Student: How does a binder grip a surface where greasy side chains lie among acidic ones? Covering the former is favorable, but stripping water from a carboxylate is costly unless it finds a new partner. That is the problem at this site on a YceD family protein from Apibacter.

The target sequence is: MEKLRNYDILFSSLKLGKHSFKMFADQKFFDLFTFEQEFKEPKIEVDATLTKHSSFLELEIKTEGKVQLECDISDEVYVESVHNIIKTLVKFGEEFDDSNEEVLIIPMGAYSVNIAQFIFESVLLSIPMKRIHPRYAEGYKDEYTDLIEKYSLPDEGDTETE

The starting nanobody is: QVQLVQSGGGLVQAGGSLRLSCAASVRISSNYDMGWYRQAPGKQRELVADILYNGKADYADSGKGRFTISRDNAKNTVYLQMNRLKPEDTAVYYCHAYLWRAPPPEAWGQGTQVTVSS

Folding the sequences together gives this model.
Amino acid sequence: MEKLRNYDILFSSLKLGKHSFKMFADQKFFDLFTFEQEFKEPKIEVDATLTKHSSFLELEIKTEGKVQLECDISDEVYVESVHNIIKTLVKFGEEFDDSNEEVLIIPMGAYSVNIAQFIFESVLLSIPMKRIHPRYAEGYKDEYTDLIEKYSLPDEGDTETE
Amino acid sequence: QVQLVQSGGGLVQAGGSLRLSCAASVRISSNYDMGWYRQAPGKQRELVADILYNGKADYADSGKGRFTISRDNAKNTVYLQMNRLKPEDTAVYYCHAYLWRAPPPEAWGQGTQVTVSS
């Protein structure tokens, strides 16, 4: 059964220096979060590196894998490759605070840091805003080709203000 | 450090209702699992209800259908509404907070006595 605790990194007993962790995020992982799903069938490999220092941690989370998207114009389902890297410092303080994207504050009594939220955000940020079946970039043409070319252009005014 | 301050409780006749409150010193919305536990004399502390980070509520069989857990994010407060109380519900009730983002700082409220007379 998929649970948030599967994404804990226990750091308190680790030696100083770099430690690597591998995890996998599929549909069961994303079902832990309440959000409007804009992709399906995620298969995401997670490589997390925790670097332990004497008074703080460095956390690097690499997400890499595939999701199913729906083309915005043709409605055809296709597989999109996604990747992203999140880097953050983890410092110790009185209260949990994740309001700064570059620094996570965790309480001094913590012995683990959970990376599920970081994995979730990393994958969401890697989803393209315009979703176009890749075959149109490879020369495929059909009744949607003209609309897709128009949809792919920047807004009308942007090129004239350069 | 999370501090939990409980209110409510007291003496009530069987069949009556009580509402327990638990106010937290920090924002507790999606970073914490919240819950209510109870401990009767001579027994181990047991879960009564929890409300998870995602808003899902779960209840122990002893209170299912009679108890409702809820949270008010604007007040940083979690509630336990207890209806149709029975003498076996008599216990000290404890509010609990668990930070799933960086385990295990967990916090406990000071406890409140609930006594249900027949």

Tutor: The structures here are computed, so every effect on binding is a prediction rather than a measurement. Numbering runs sequentially along each chain, not by an antibody scheme. At the start, the binder's CDR3 loop makes most of the contact, lying across target residues that include Phe96, Asp98, Ile106 and Asn114.

Student: The first round pairs p.Asn54Phe with p.Leu99Ile. What do the original residues do, and how does the pair fare?

Tutor: Asn54, in CDR2, only grazes target Leu32 and Thr34, while Leu99, in CDR3, rests against target Phe96 and Pro107. Together the mutations are predicted to be strongly deleterious, so the starting design stays. No reliable bound arrangement emerges. The bulky ring or isoleucine's branching near the backbone might fit poorly, but their effects cannot be separated.

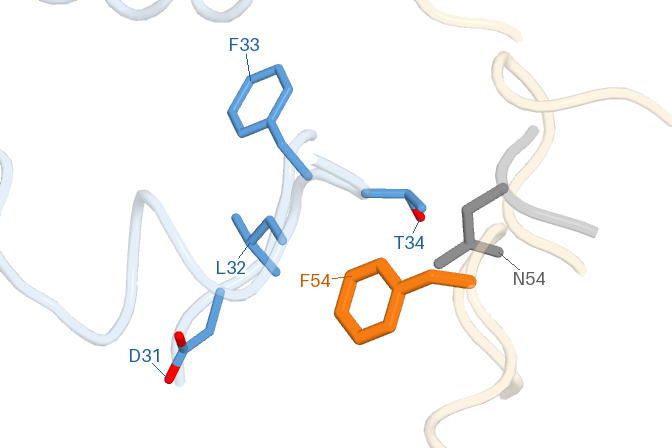
Binder p.Asn54Phe near target Leu32, Phe33 and Thr34, with the old side chain gray, the new one orange and target residues blue. In every panel, a dashed line is a polar contact in that particular model; the text goes by what most predictions agree on, which may be fewer bonds.

Student: What about p.Pro103Leu in CDR3?

Tutor: Pro103 makes backbone hydrogen bonds with the main chain of target Tyr111 and Ser112, and also nestles against Ser112. Leucine is predicted to diminish binding sharply relative to the start, leaving the nanobody's position uncertain. Proline's ring probably holds the loop in the shape those bonds require.

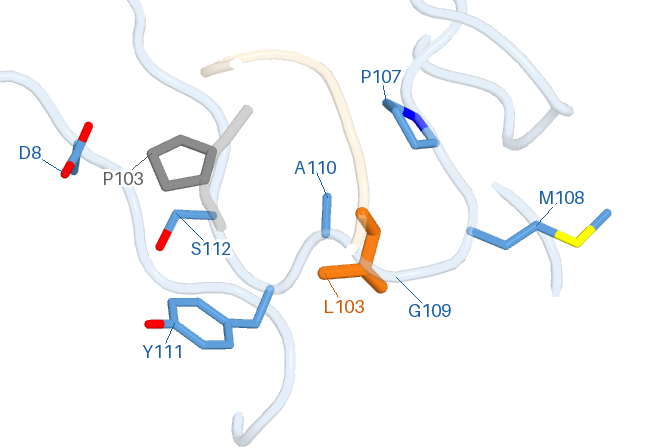
Binder p.Pro103Leu, overlaid on the earlier design's pose, near target Tyr111 and Ser112.

Student: And p.Ser30Arg in CDR1?

Tutor: Ser30 has no lasting contact with the target. This mutation is predicted to boost binding, and it is carried forward in the best design so far. Arg30 forms a salt bridge with target Asp98, presumably because its long, positive side chain reaches a carboxylate that serine cannot. That seems to outweigh binder Pro104 and Pro105 losing their contact with target Ala110.

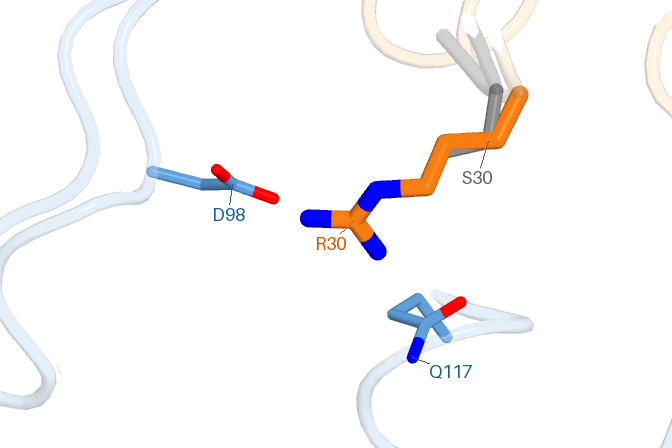
Binder p.Ser30Arg with target Asp98 and Gln117.

Student: With Arg30 in place, what does p.Trp100Thr do?

Tutor: Trp100, in CDR3, lies against target Leu4 and Asn114. The swap is predicted to be highly deleterious, and tryptophan stays. There is no dependable complex to inspect, though in this setting the small threonine may leave too much of the ring's space unfilled.

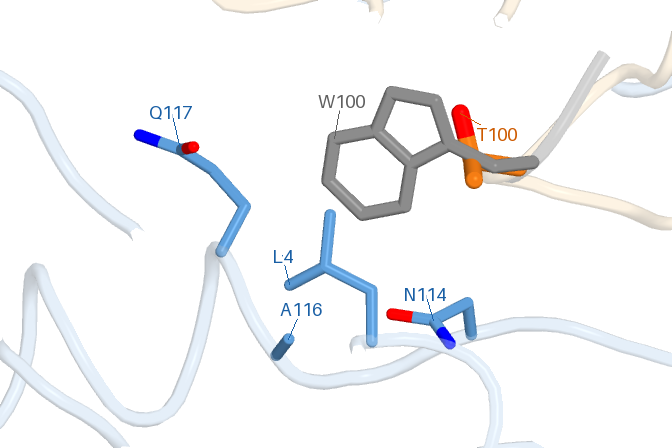
Binder p.Trp100Thr with target Leu4, Asn114 and Gln117.

Student: How does p.Lys56Leu in CDR2 compare?

Tutor: Lys56 makes no persistent target contact in this design. Replacing it is predicted to diminish binding. Leucine finds no steady partner either, so the contacts do not explain the result.

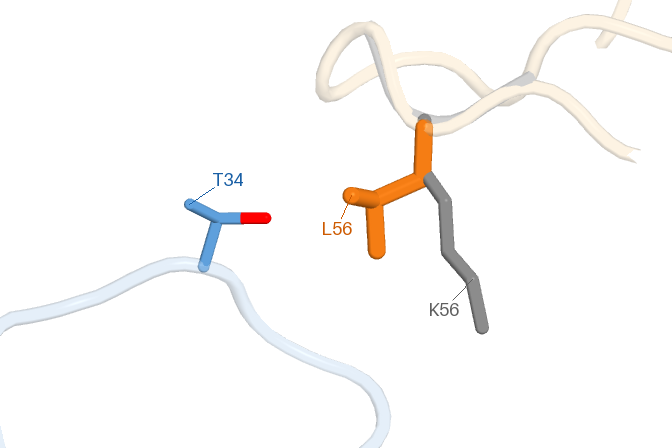
Binder p.Lys56Leu near target Thr34, with the old binder overlaid on the new pose.

Student: Back in CDR3, p.Ala102Ser adds a hydroxyl. What follows?

Tutor: The methyl group of Ala102 sits against target Ile106. Serine is predicted to be strongly deleterious, with no convincing way for the binder to dock. A likely reason is that a hydroxyl pressed against hydrocarbon gives up water without gaining a hydrogen bond.

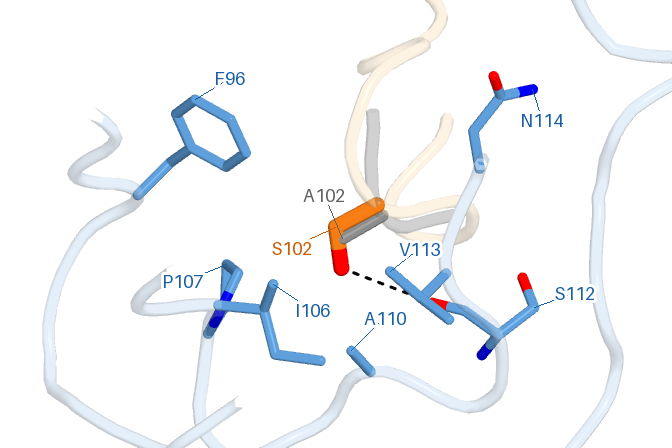
Binder p.Ala102Ser with target Phe96, Ile106 and Pro107.

Student: What happens next door, with p.Arg101Phe?

Tutor: Arg101 leans on target Phe96 and Gln117, forms a salt bridge with Asp98, and pairs its backbone with that of Asn114 through a hydrogen bond. Phenylalanine is predicted to diminish binding greatly, and its contacts cannot be assigned reliably. A ring could offer packing, but it cannot replace the charge, which may be part of the cost.

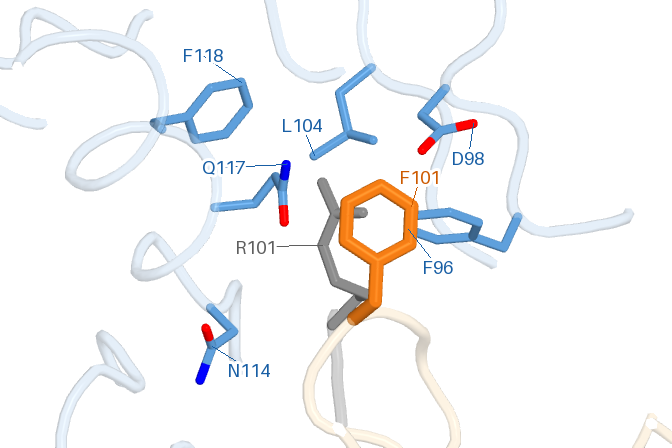
Binder p.Arg101Phe with target Phe96, Asp98, Asn114 and Gln117.

Student: And p.Arg101Glu?

Tutor: This removes the same arginine from target Asp98 and Phe96. It too is predicted to be severely deleterious, yielding no well-defined complex. Glutamate is shorter and would probably bring a negative charge close to the target's own.

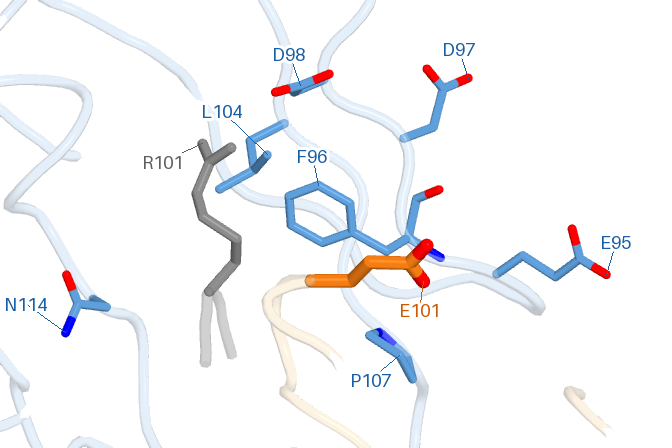
Binder p.Arg101Glu, overlaid on the earlier design's pose, near target Phe96, Asp97 and Asp98.

Student: Suppose p.Asn54Asp comes together with p.Arg101Asn.

Tutor: Asn54 brushes target Leu32 and Thr34, and Arg101 still holds its salt bridge, packing and backbone bond. The combination is predicted to diminish binding steeply, and the binder has no settled placement. Losing arginine is a plausible cause given the other mutations there, but the new acid at binder position 54 may contribute.

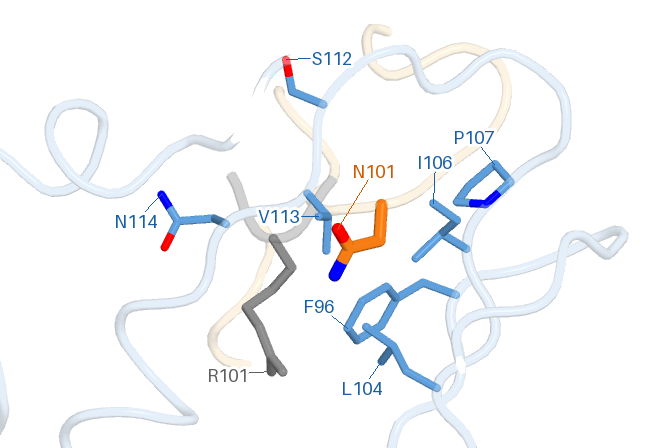
Binder p.Arg101Asn, overlaid on the earlier design's pose, near target Phe96, Ile106 and Asn114.

Student: What if position 54 changes alone, as p.Asn54Ile?

Tutor: Again the asparagine only skims target Leu32 and Thr34. Isoleucine is predicted to be deleterious, so the best design so far still carries just p.Ser30Arg. Ile54 does settle against target Phe33 and Thr34, but neighboring binder Tyr53 loses its hydrogen bond to the backbone of target Leu32. The added nonpolar contact apparently fails to repay that loss.

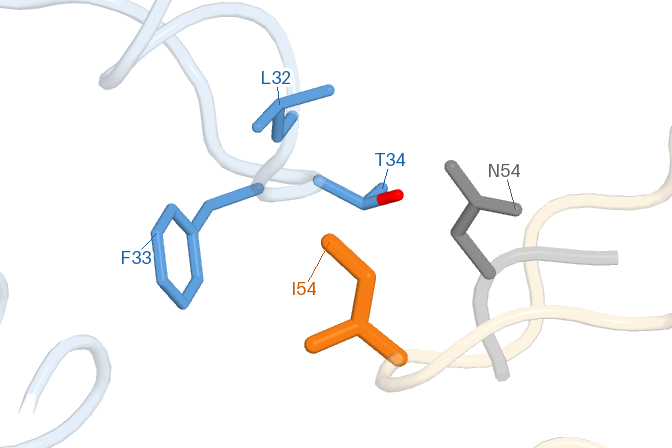
Binder p.Asn54Ile with target Leu32, Phe33 and Thr34.

Student: The next round combines p.Asn31Ser with p.Trp100Thr. How does it go?

Tutor: Asn31, in CDR1, touches target Phe96, and Trp100 covers target Leu4 and Asn114. The pair is predicted to be beneficial, and both join Arg30 in the best design so far. Ser31 keeps the Phe96 contact, while Thr100 keeps only Leu4. Binder Arg30 gains a salt bridge to target Glu121. Binder Tyr53 gives up its bond to target Leu32 and instead lies against target Gln117 and hydrogen bonds to it.

Since p.Trp100Thr without the serine is predicted to be highly deleterious, Ser31 evidently changes what position 100 tolerates. Perhaps shrinking both side chains lets the loops reseat. Whether Ser31 would help alone is unknown.

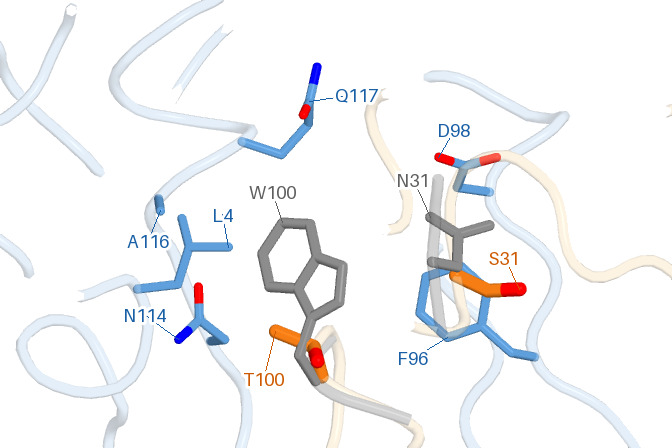
Binder p.Trp100Thr and p.Asn31Ser with target Leu4, Phe96, Asn114 and Gln117.

Student: From that design, what comes of p.Asn54Gly with p.Tyr98Gly?

Tutor: Asn54 now hydrogen bonds to the backbone of target Leu32 and rests on Phe33. Binder Tyr98, in CDR3, has only a glancing contact with target Arg5. These mutations are predicted to be strongly deleterious, and no trustworthy complex results. Glycines remove side chains and may loosen both loops, though neither can be blamed individually.

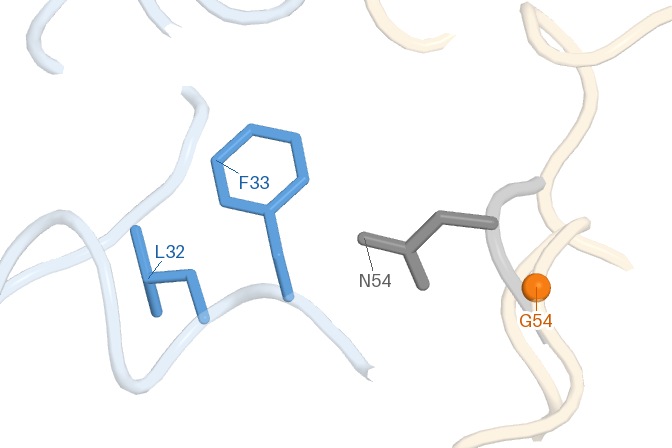
Binder p.Asn54Gly, overlaid on the earlier design's pose, near target Leu32 and Phe33.

Student: And p.Arg27Trp with p.Ala102Phe?

Tutor: Arg27, in CDR1, just reaches target Asp98, and Ala102 still meets target Ile106. The pair is predicted to diminish binding drastically, leaving the docking unresolved. Phenylalanine may overfill a space suited to a methyl, but the loss of Arg27 could matter as well.

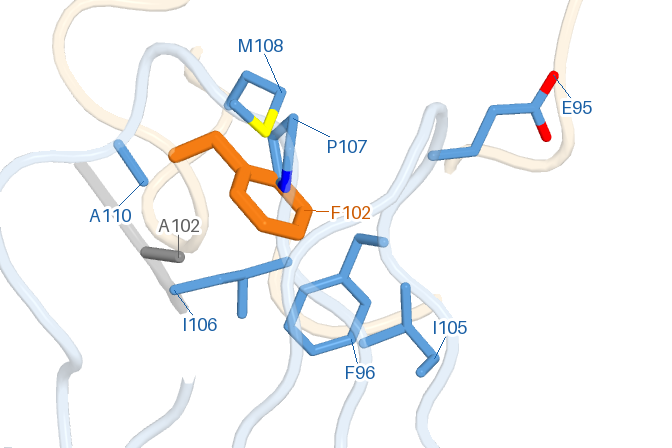
Binder p.Ala102Phe, overlaid on the earlier design's pose, near target Phe96, Ile106 and Pro107.

Student: How about p.Ser31His?

Tutor: Ser31 sits against target Phe96. Histidine there is predicted to be very deleterious, with no clear binding geometry. Its ring may crowd the spot, which would fit the preference for serine over the larger asparagine when the binder has Thr100.

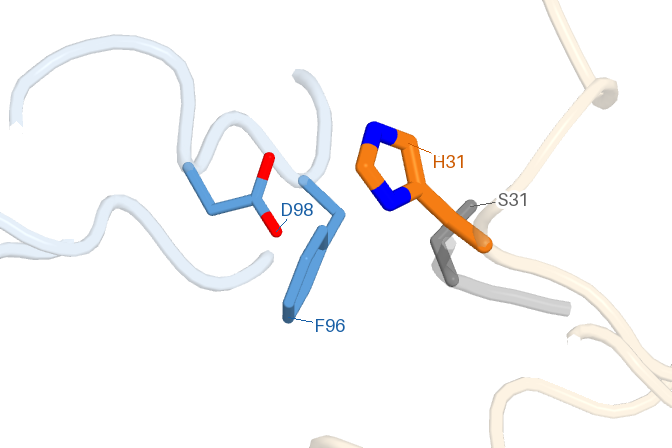
Binder p.Ser31His with target Phe96 and Asp98.

Student: What does p.Arg27Gly do?

Tutor: Arg27 has only its marginal contact with target Asp98. Even so, glycine is predicted to diminish binding greatly. Gly27 has no stable target contact, and binder Arg30 loses its salt bridge with target Glu121. Arg27 may help shape CDR1, or supply positive charge near an acidic patch, so a residue with little direct contact is not necessarily free to change.

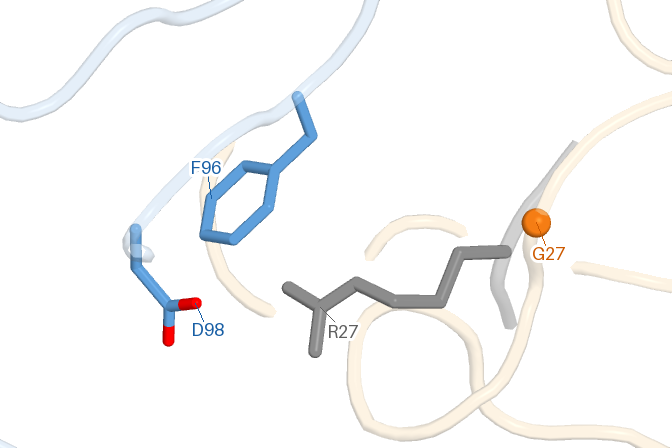
Binder p.Arg27Gly with target Phe96 and Asp98.

Student: And p.Arg101Thr in this background?

Tutor: Arg101 still engages target Phe96, Gln117, Asp98 and the Asn114 backbone. Threonine is predicted to be strongly deleterious, and the binder cannot be placed with confidence. Like the other replacements here, it lacks arginine's combination of reach and positive charge, which is the likely common cause.

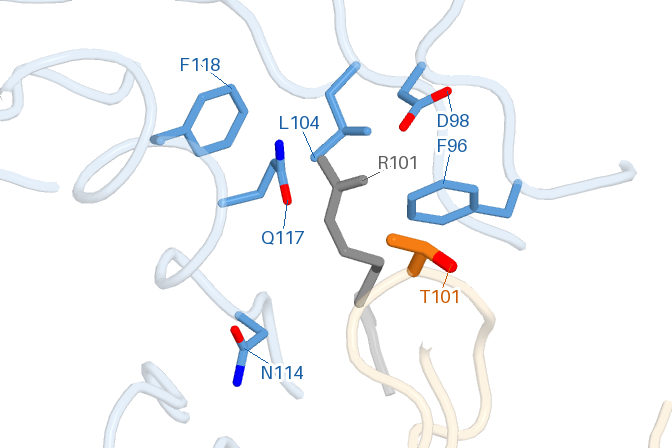
Binder p.Arg101Thr with target Phe96, Asp98, Asn114 and Gln117.

Student: Which design comes out best overall?

Tutor: The one carrying p.Ser30Arg, p.Asn31Ser and p.Trp100Thr, a set predicted to boost binding greatly over the start.

Its sequence is: QVQLVQSGGGLVQAGGSLRLSCAASVRISRSYDMGWYRQAPGKQRELVADILYNGKADYADSGKGRFTISRDNAKNTVYLQMNRLKPEDTAVYYCHAYLTRAPPPEAWGQGTQVTVSS

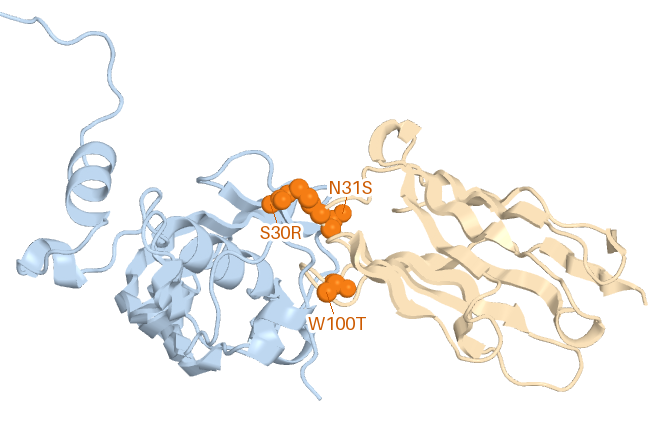
The whole final complex, with the target pale blue, the binder pale orange and side chains that differ from the start as orange spheres.

Student: So what does this target want from a binder?

Tutor: The predictions favor a CDR3 built around Arg101, which pairs with target Asp98 while lying against Phe96 and Gln117. Beside it they favor a small, nonpolar Ala102 against target Ile106, and a rigid Pro103 where the backbones meet. Binder Leu99, Pro104 and Pro105 extend the packing over target Phe96 and the loop from Pro107 to Tyr111.

In CDR1 they favor positive charge, with Arg30 bridging target Asp98 and Glu121 and Arg27 kept nearby. A small Ser31 on target Phe96 is favored jointly with Thr100 on target Leu4. In CDR2, the preferred side chains both pack and hydrogen bond: Tyr53 bonds to target Gln117, and Asn54 and Lys56 now bond to the backbones of target Leu32 and Asp31, respectively.

The predictions argue against replacing binder Arg101 or Pro103, adding a hydroxyl at 102 or bulk at 31, putting glycine at 27, trading the polar residues at 54 and 56 for greasy ones, or introducing Thr100 without Ser31.